# A nanobody against a DUF3990 domain-containing protein

The target is a DUF3990 domain-containing protein from the FCB group.

Target sequence: MLTLYHGSQMSVPQPKAKAGRKNLDFGPGFYLTKIRKQAEDWANVMAGRKGRNAEAVLNTYQFDMDRAIADNVRIMSFPTYDLEWLDYVVDCRRGKDYSNEYDIVEGGVANDNVIDTVEDYEKGIITAEQALGQLRYKKVNHQLCILNQVVIDKYLTYIESSVLESEEDKL

Starting nanobody, numbered sequentially along its chain: EVQLVESGGGLVQPGGSLTLSCAASGFTVSSFLMAWYRQAPGKKRELVAFINSEGNINYMDSVKGRFTISRDNAKNSVYLQMNSLRAEDTAVYYCAAFDVKVFRWSWGQGTLVTVSS

Modelled complex:
Amino acid sequence: MLTLYHGSQMSVPQPKAKAGRKNLDFGPGFYLTKIRKQAEDWANVMAGRKGRNAEAVLNTYQFDMDRAIADNVRIMSFPTYDLEWLDYVVDCRRGKDYSNEYDIVEGGVANDNVIDTVEDYEKGIITAEQALGQLRYKKVNHQLCILNQVVIDKYLTYIESSVLESEEDKL
Amino acid sequence: EVQLVESGGGLVQPGGSLTLSCAASGFTVSSFLMAWYRQAPGKKRELVAFINSEGNINYMDSVKGRFTISRDNAKNSVYLQMNSLRAEDTAVYYCAAFDVKVFRWSWGQGTLVTVSS
Repeated sequence: MLTLYHGSQMSVPQPKAKAGRKNLDFGPGFYLTKIRKQAEDWANVMAGRKGRNAEAVLNTYQFDMDRAIADNVRIMSFPTYDLEWLDYVVDCRRGKDYSNEYDIVEGGVANDNVIDTVEDYEKGIITAEQALGQLRYKKVNHQLCILNQVVIDKYLTYIESSVLESEEDKL
Repeated sequence: EVQLVESGGGLVQPGGSLTLSCAASGFTVSSFLMAWYRQAPGKKRELVAFINSEGNINYMDSVKGRFTISRDNAKNSVYLQMNSLRAEDTAVYYCAAFDVKVFRWSWGQGTLVTVSS
């Protein structure tokens, strides 16, 4: 069993692959991370953007990876910010939907540290070689996108949600 | 560098037995999910069995009770004991390793098993 986290503004006991935002790194899907702190930080960023009425919520799930492998769930993995990752992300930002080819896509986040490089490459301002040179030294974070609802329904089990404390609330 | 080297394939009569071996280097087999896949001519590659890092084992239905996967951590090796072999078991057998930390499969070159009179 693999523990996965989803940072949001609410409890998500019934996640949906098609309810996510557009313009995401791996396209439409339900986004998770194995890194608890990353999910907590995202939840807090989103709450800060919505103001002091918004809550930061950490959702925790268990994913049955052994069963998914036994059932031939299609997994694409990008262990680094390489050309394959970069082209995949650009394709998805341009609207490509890979849900007919993959069930799960896993790899690095196009966060503040790398997003300018991705956008410059997408716009043709820099070459692939220049983009890869900029990405070579970046620490890879983690995201896992489940593209197909059947995979969520069969293998992802909701465990709990918790409201995260702000620094003001701790005192 | 992750490497997986299969051995033990060959020609065997129906009802016979064969042991496949997979020697791993560049990683510790007890830390990964270790699997055997097979591919018959004109067919998709299919999972035969796996043993995960916790020691949990899975078999495809058609090989349950006939095949046994095992792991030898001292030799950094994984085995597939195949008993009561049938013609339908004829395939190229691949050793595979899944690193859950990076969601990446590594594959061996394969070893041919032929079950024929």

All structures and effects on binding described here come from computed models of the complex, not from measurements.

## CDR2, CDR3 and the surface around target M65 to A70

The first design replaces N with D at binder position 56, in CDR2, where the asparagine makes no consistent contact with the target. The change decreases predicted affinity, and the starting sequence remains the working design. No reliable pose emerges, though repulsion from the target's nearby D66 is a plausible cause.

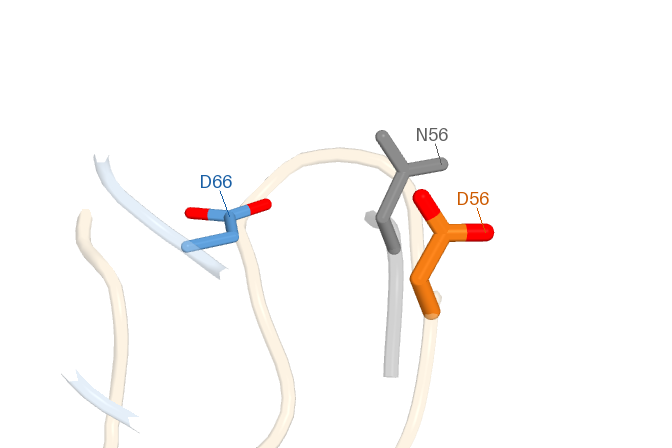
N to D at position 56 beside target D66, with the old side chain gray, the new one orange and target residues blue. Only one of the repeated predictions is pictured each time, with dashes for its possible hydrogen bonds; some don't hold up in repeat predictions, and the text doesn't count them.

In CDR3, F103 lies against target L2, M65, I75, E106 and L144. It would seem from the model that F to N at position 103 leaves affinity lower. The variant cannot be placed with confidence; a small polar amide is probably a poor match for this largely hydrophobic patch.

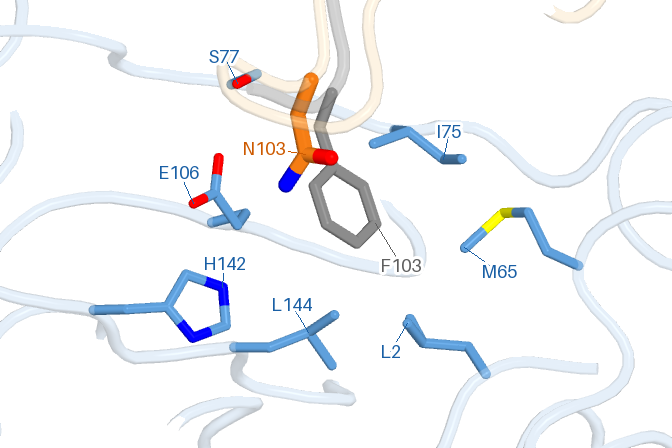
F to N at position 103, overlaid on the earlier pose, among target residues including L2, M65, I75 and L144.

The binder's F50, in CDR2, rests on target D66, I69 and A70. With F to W at position 50, the binder is predicted to bind less tightly. Its pose is uncertain, but the larger indole may fit poorly against this helix.

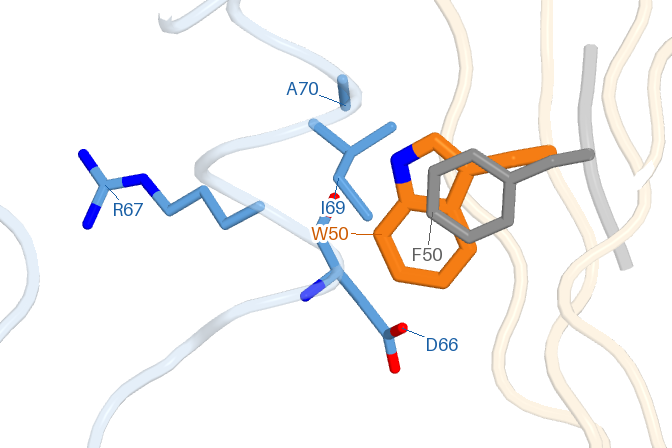
F to W at position 50, with target D66, R67, I69 and A70.

The next replacement is W to L at position 105, in CDR3, where the tryptophan touches target I69. It increases predicted affinity, and the variant becomes the working design. The leucine has no stable partner in this model, but the binder's framework residue L47 gains a backbone hydrogen bond to target N72. Removing the bulky ring may let the binder settle more favorably.

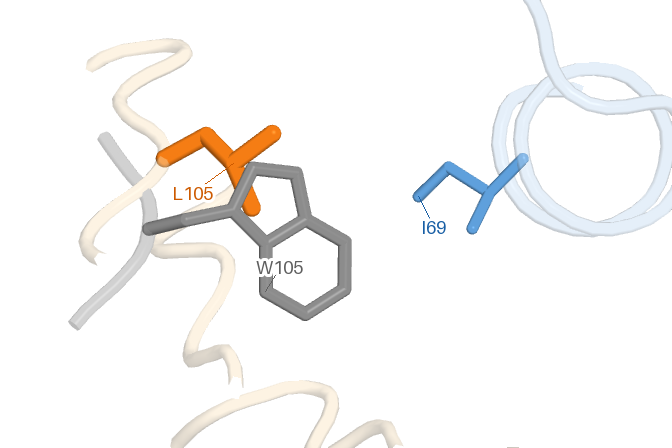
W to L at position 105, with target I69.

F to V at position 50 removes the ring that covers target D66, I69 and A70. This would seem to leave computed affinity much lower, so F50 stays. No dependable pose is found; a short, branched valine probably cannot span the same stretch of helix.

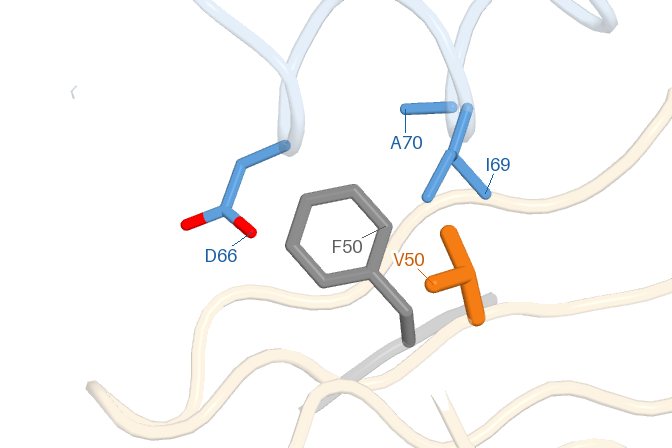
F to V at position 50, with target D66, I69 and A70.

The binder's N58, also in CDR2, only grazes target A70. With N to H at position 58, the binder appears to bind more tightly in the model, and the replacement is carried forward. Histidine packs against A70, suggesting that its flat ring reaches the alanine's methyl group better than the amide does.

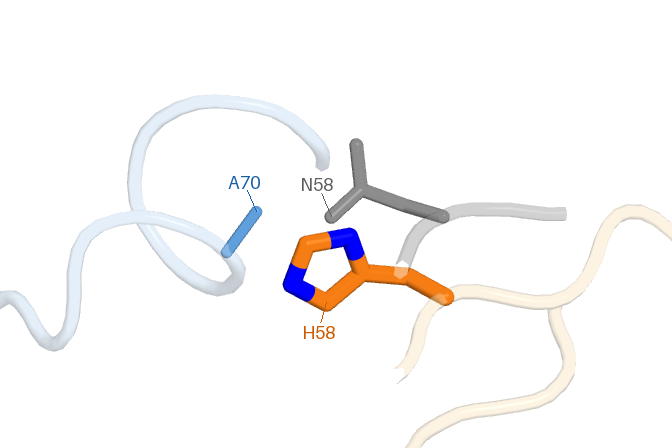
N to H at position 58, with target A70.

In the working design, F103 contacts target L2, M65, I75, I104, E106 and L144. Changing F to W at position 103 greatly decreases predicted affinity. Tryptophan keeps these partners and adds target F63, so the contacts alone do not explain the loss. The larger ring may strain the fit of the surrounding loop.

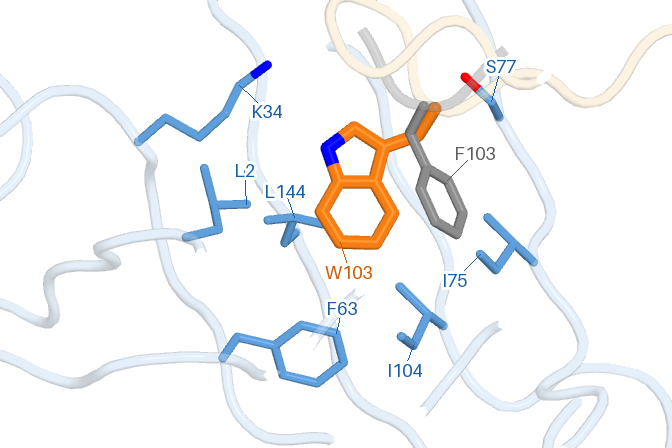
F to W at position 103, with the earlier binder overlaid on the new pose, among target residues including L2, F63, I75, I104 and L144.

## Around the target's acidic D66 and E106

The binder's N52, in CDR2, forms a hydrogen bond to target D66. It would seem that N to G at position 52 leaves predicted affinity lower, and the working design keeps N52. Glycine makes no lasting contact, although binder N56 now bonds to D66. That substitute apparently falls short, and glycine may also loosen the loop.

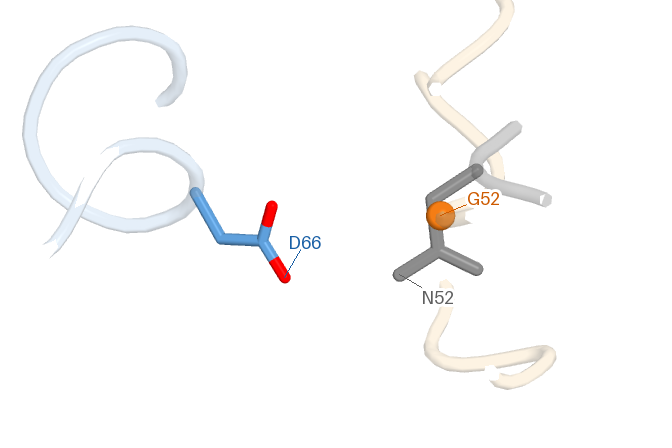
N to G at position 52, with target D66.

In CDR3, R104 rests on target P79 and forms a salt bridge with target E106, while lying near the like charge of target K34. With R to Y at position 104, the binder is expected to bind less tightly. Tyrosine retains the P79 contact but loses the salt bridge, and binder F103 loses touch with target I104. The charge pair seems to be worth more than any relief from repulsion.

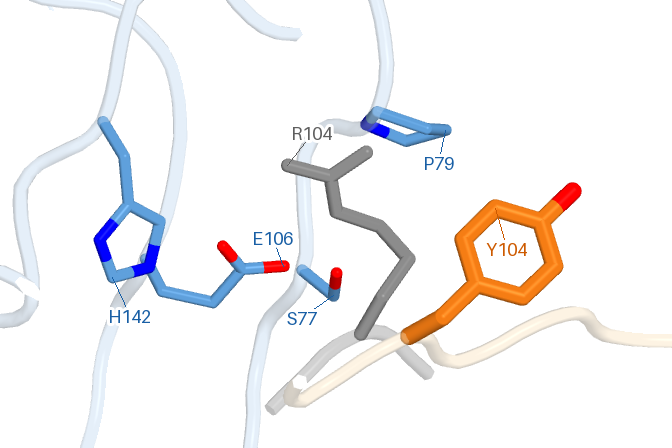
R to Y at position 104, with target S77, P79, E106 and H142.

The next design repeats F to V at position 50, now with H58 in the binder and the phenylalanine still lying on target D66, I69 and A70. The change sharply decreases predicted affinity. Again the pose is unresolved, suggesting that the histidine's contact with A70 cannot make up for the missing ring.

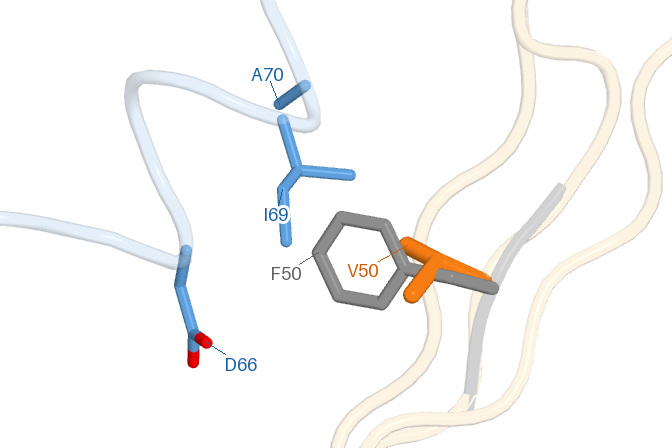
F to V at position 50, overlaid on the earlier pose, with target D66, I69 and A70.

## Target L2, the neighboring helix and the edge at P79

The binder's V100, in CDR3, sits against target M65. It would seem that V to A at position 100 leaves predicted affinity much higher, and this variant becomes the working design. Both A100 and binder F98 now pack against target L2, while binder F103 gives up its contact with target E106. The smaller side chain probably lets the loop seat more closely on the hydrophobic surface.

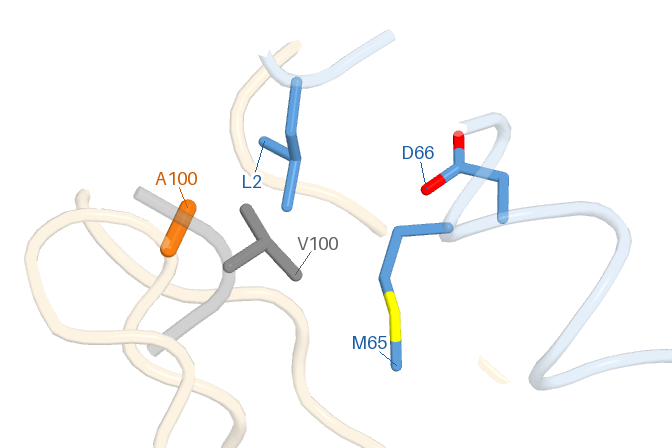
V to A at position 100, with target L2, M65 and D66.

F to H at position 50 exchanges the ring lying on target D66, I69 and A70 for an imidazole. With this replacement, the modelled binder appears to bind far less tightly. It has no trustworthy pose; histidine, though aromatic, may be too small and polar for the site.

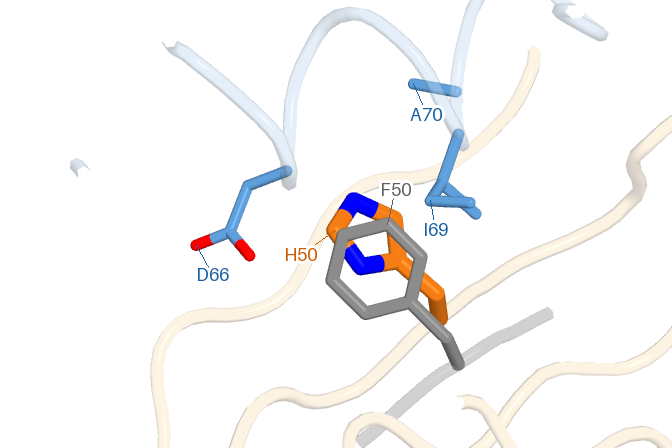
F to H at position 50, with target D66, I69 and A70.

In CDR1, L33 touches target I69. Changing L to R at position 33 greatly decreases predicted affinity. Arginine reaches target M65, D66 and I69 and forms a salt bridge with D66, but CDR3 loses the packing of A100 on target L2, the backbone hydrogen bond from V102 to target H142, and the salt bridge from R104 to target E106. Accommodating the long, charged side chain seems to displace that loop.

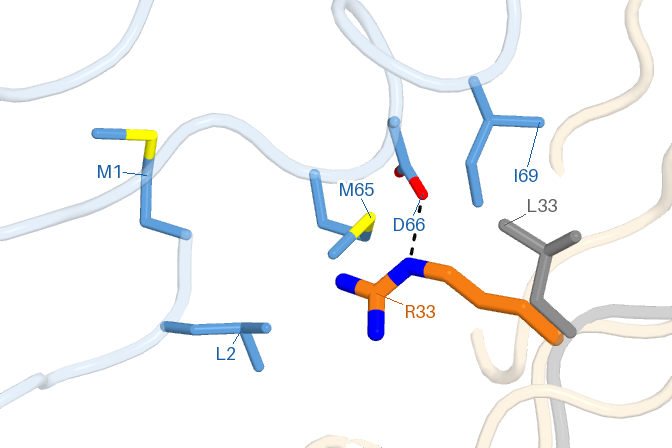
L to R at position 33, with target M1, L2, M65, D66 and I69.

L to V at position 33 shortens the side chain that meets target I69. This would seem to leave computed affinity far lower, so L33 is retained. Valine still touches I69, and binder R104 gains packing and a hydrogen bond with target H142. However, binder F98 and A100 leave target L2, and binder V102 loses its backbone bond to H142. Leucine's length may help to set the position of CDR3.

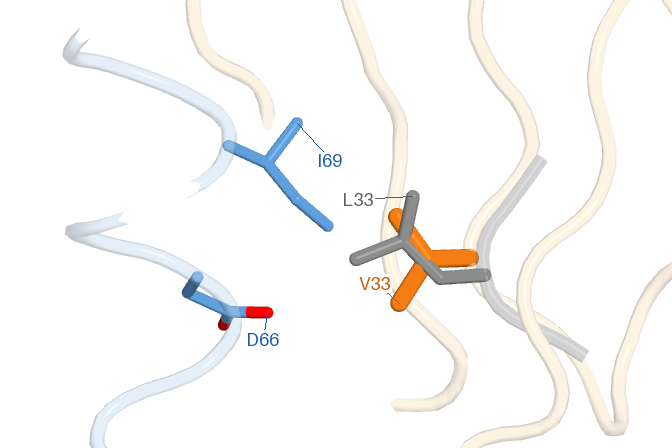
L to V at position 33, with target D66 and I69.

The working design's R104 lies against target P79 and E106 and pairs with the charge of E106. With R to S at position 104, the binder is predicted to bind much less tightly. Serine only brushes target S77 and E106. Binder L33 and F103 pick up contacts with target D66 and E106, respectively, but F98 and A100 lose target L2 and V102 loses its bond to target H142. The arginine probably helps hold the whole loop in place.

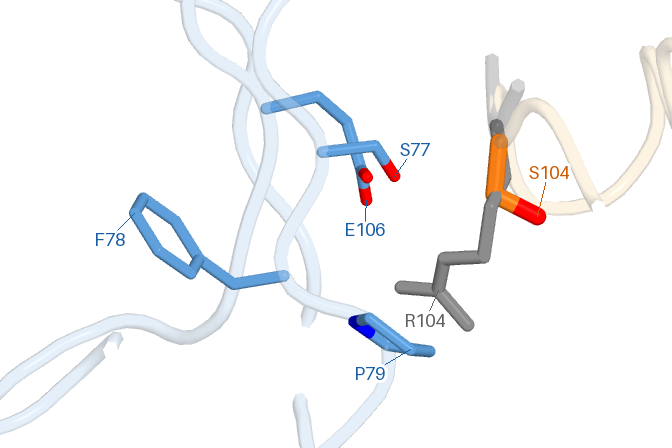
R to S at position 104, with target S77, F78, P79 and E106.

## The interface as a whole

The best design of the series combines W to L at position 105, N to H at position 58 and V to A at position 100. Its predicted binding is far better than that of the starting nanobody, and its interface is modelled with confidence.

Final sequence: EVQLVESGGGLVQPGGSLTLSCAASGFTVSSFLMAWYRQAPGKKRELVAFINSEGNIHYMDSVKGRFTISRDNAKNSVYLQMNSLRAEDTAVYYCAAFDAKVFRLSWGQGTLVTVSS

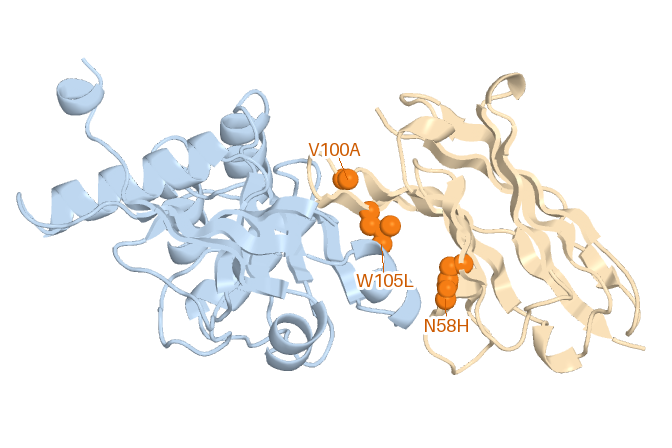
The final complex, with the target pale blue, the binder pale orange and side chains that differ from the start shown as orange spheres.

On the target helix bearing D66, I69 and A70, the predictions favor a binder with leucine at 33, phenylalanine at 50 and histidine at 58 for packing, and asparagine at 52 for a hydrogen bond to D66. The binder's L47 adds packing here and a backbone bond to target N72.

In CDR3, they favor phenylalanine at 103, which in the final model lies among target L2, L4, F63, M65, I104 and L144, and arginine at 104 to pair with target E106. Less bulk suits two nearby positions: alanine at 100 joins F98 on target L2, and leucine at 105 ends up against target I75, with a backbone bond to target S77.

The predictions disfavor tryptophan or the smaller residues tried in place of F50 and F103, arginine or valine at 33, glycine at 52, aspartate at 56, and loss of the arginine at 104. Above all, they favor side chains sized to let CDR3 sit against target L2 and H142 over those that add a local contact at that loop's expense.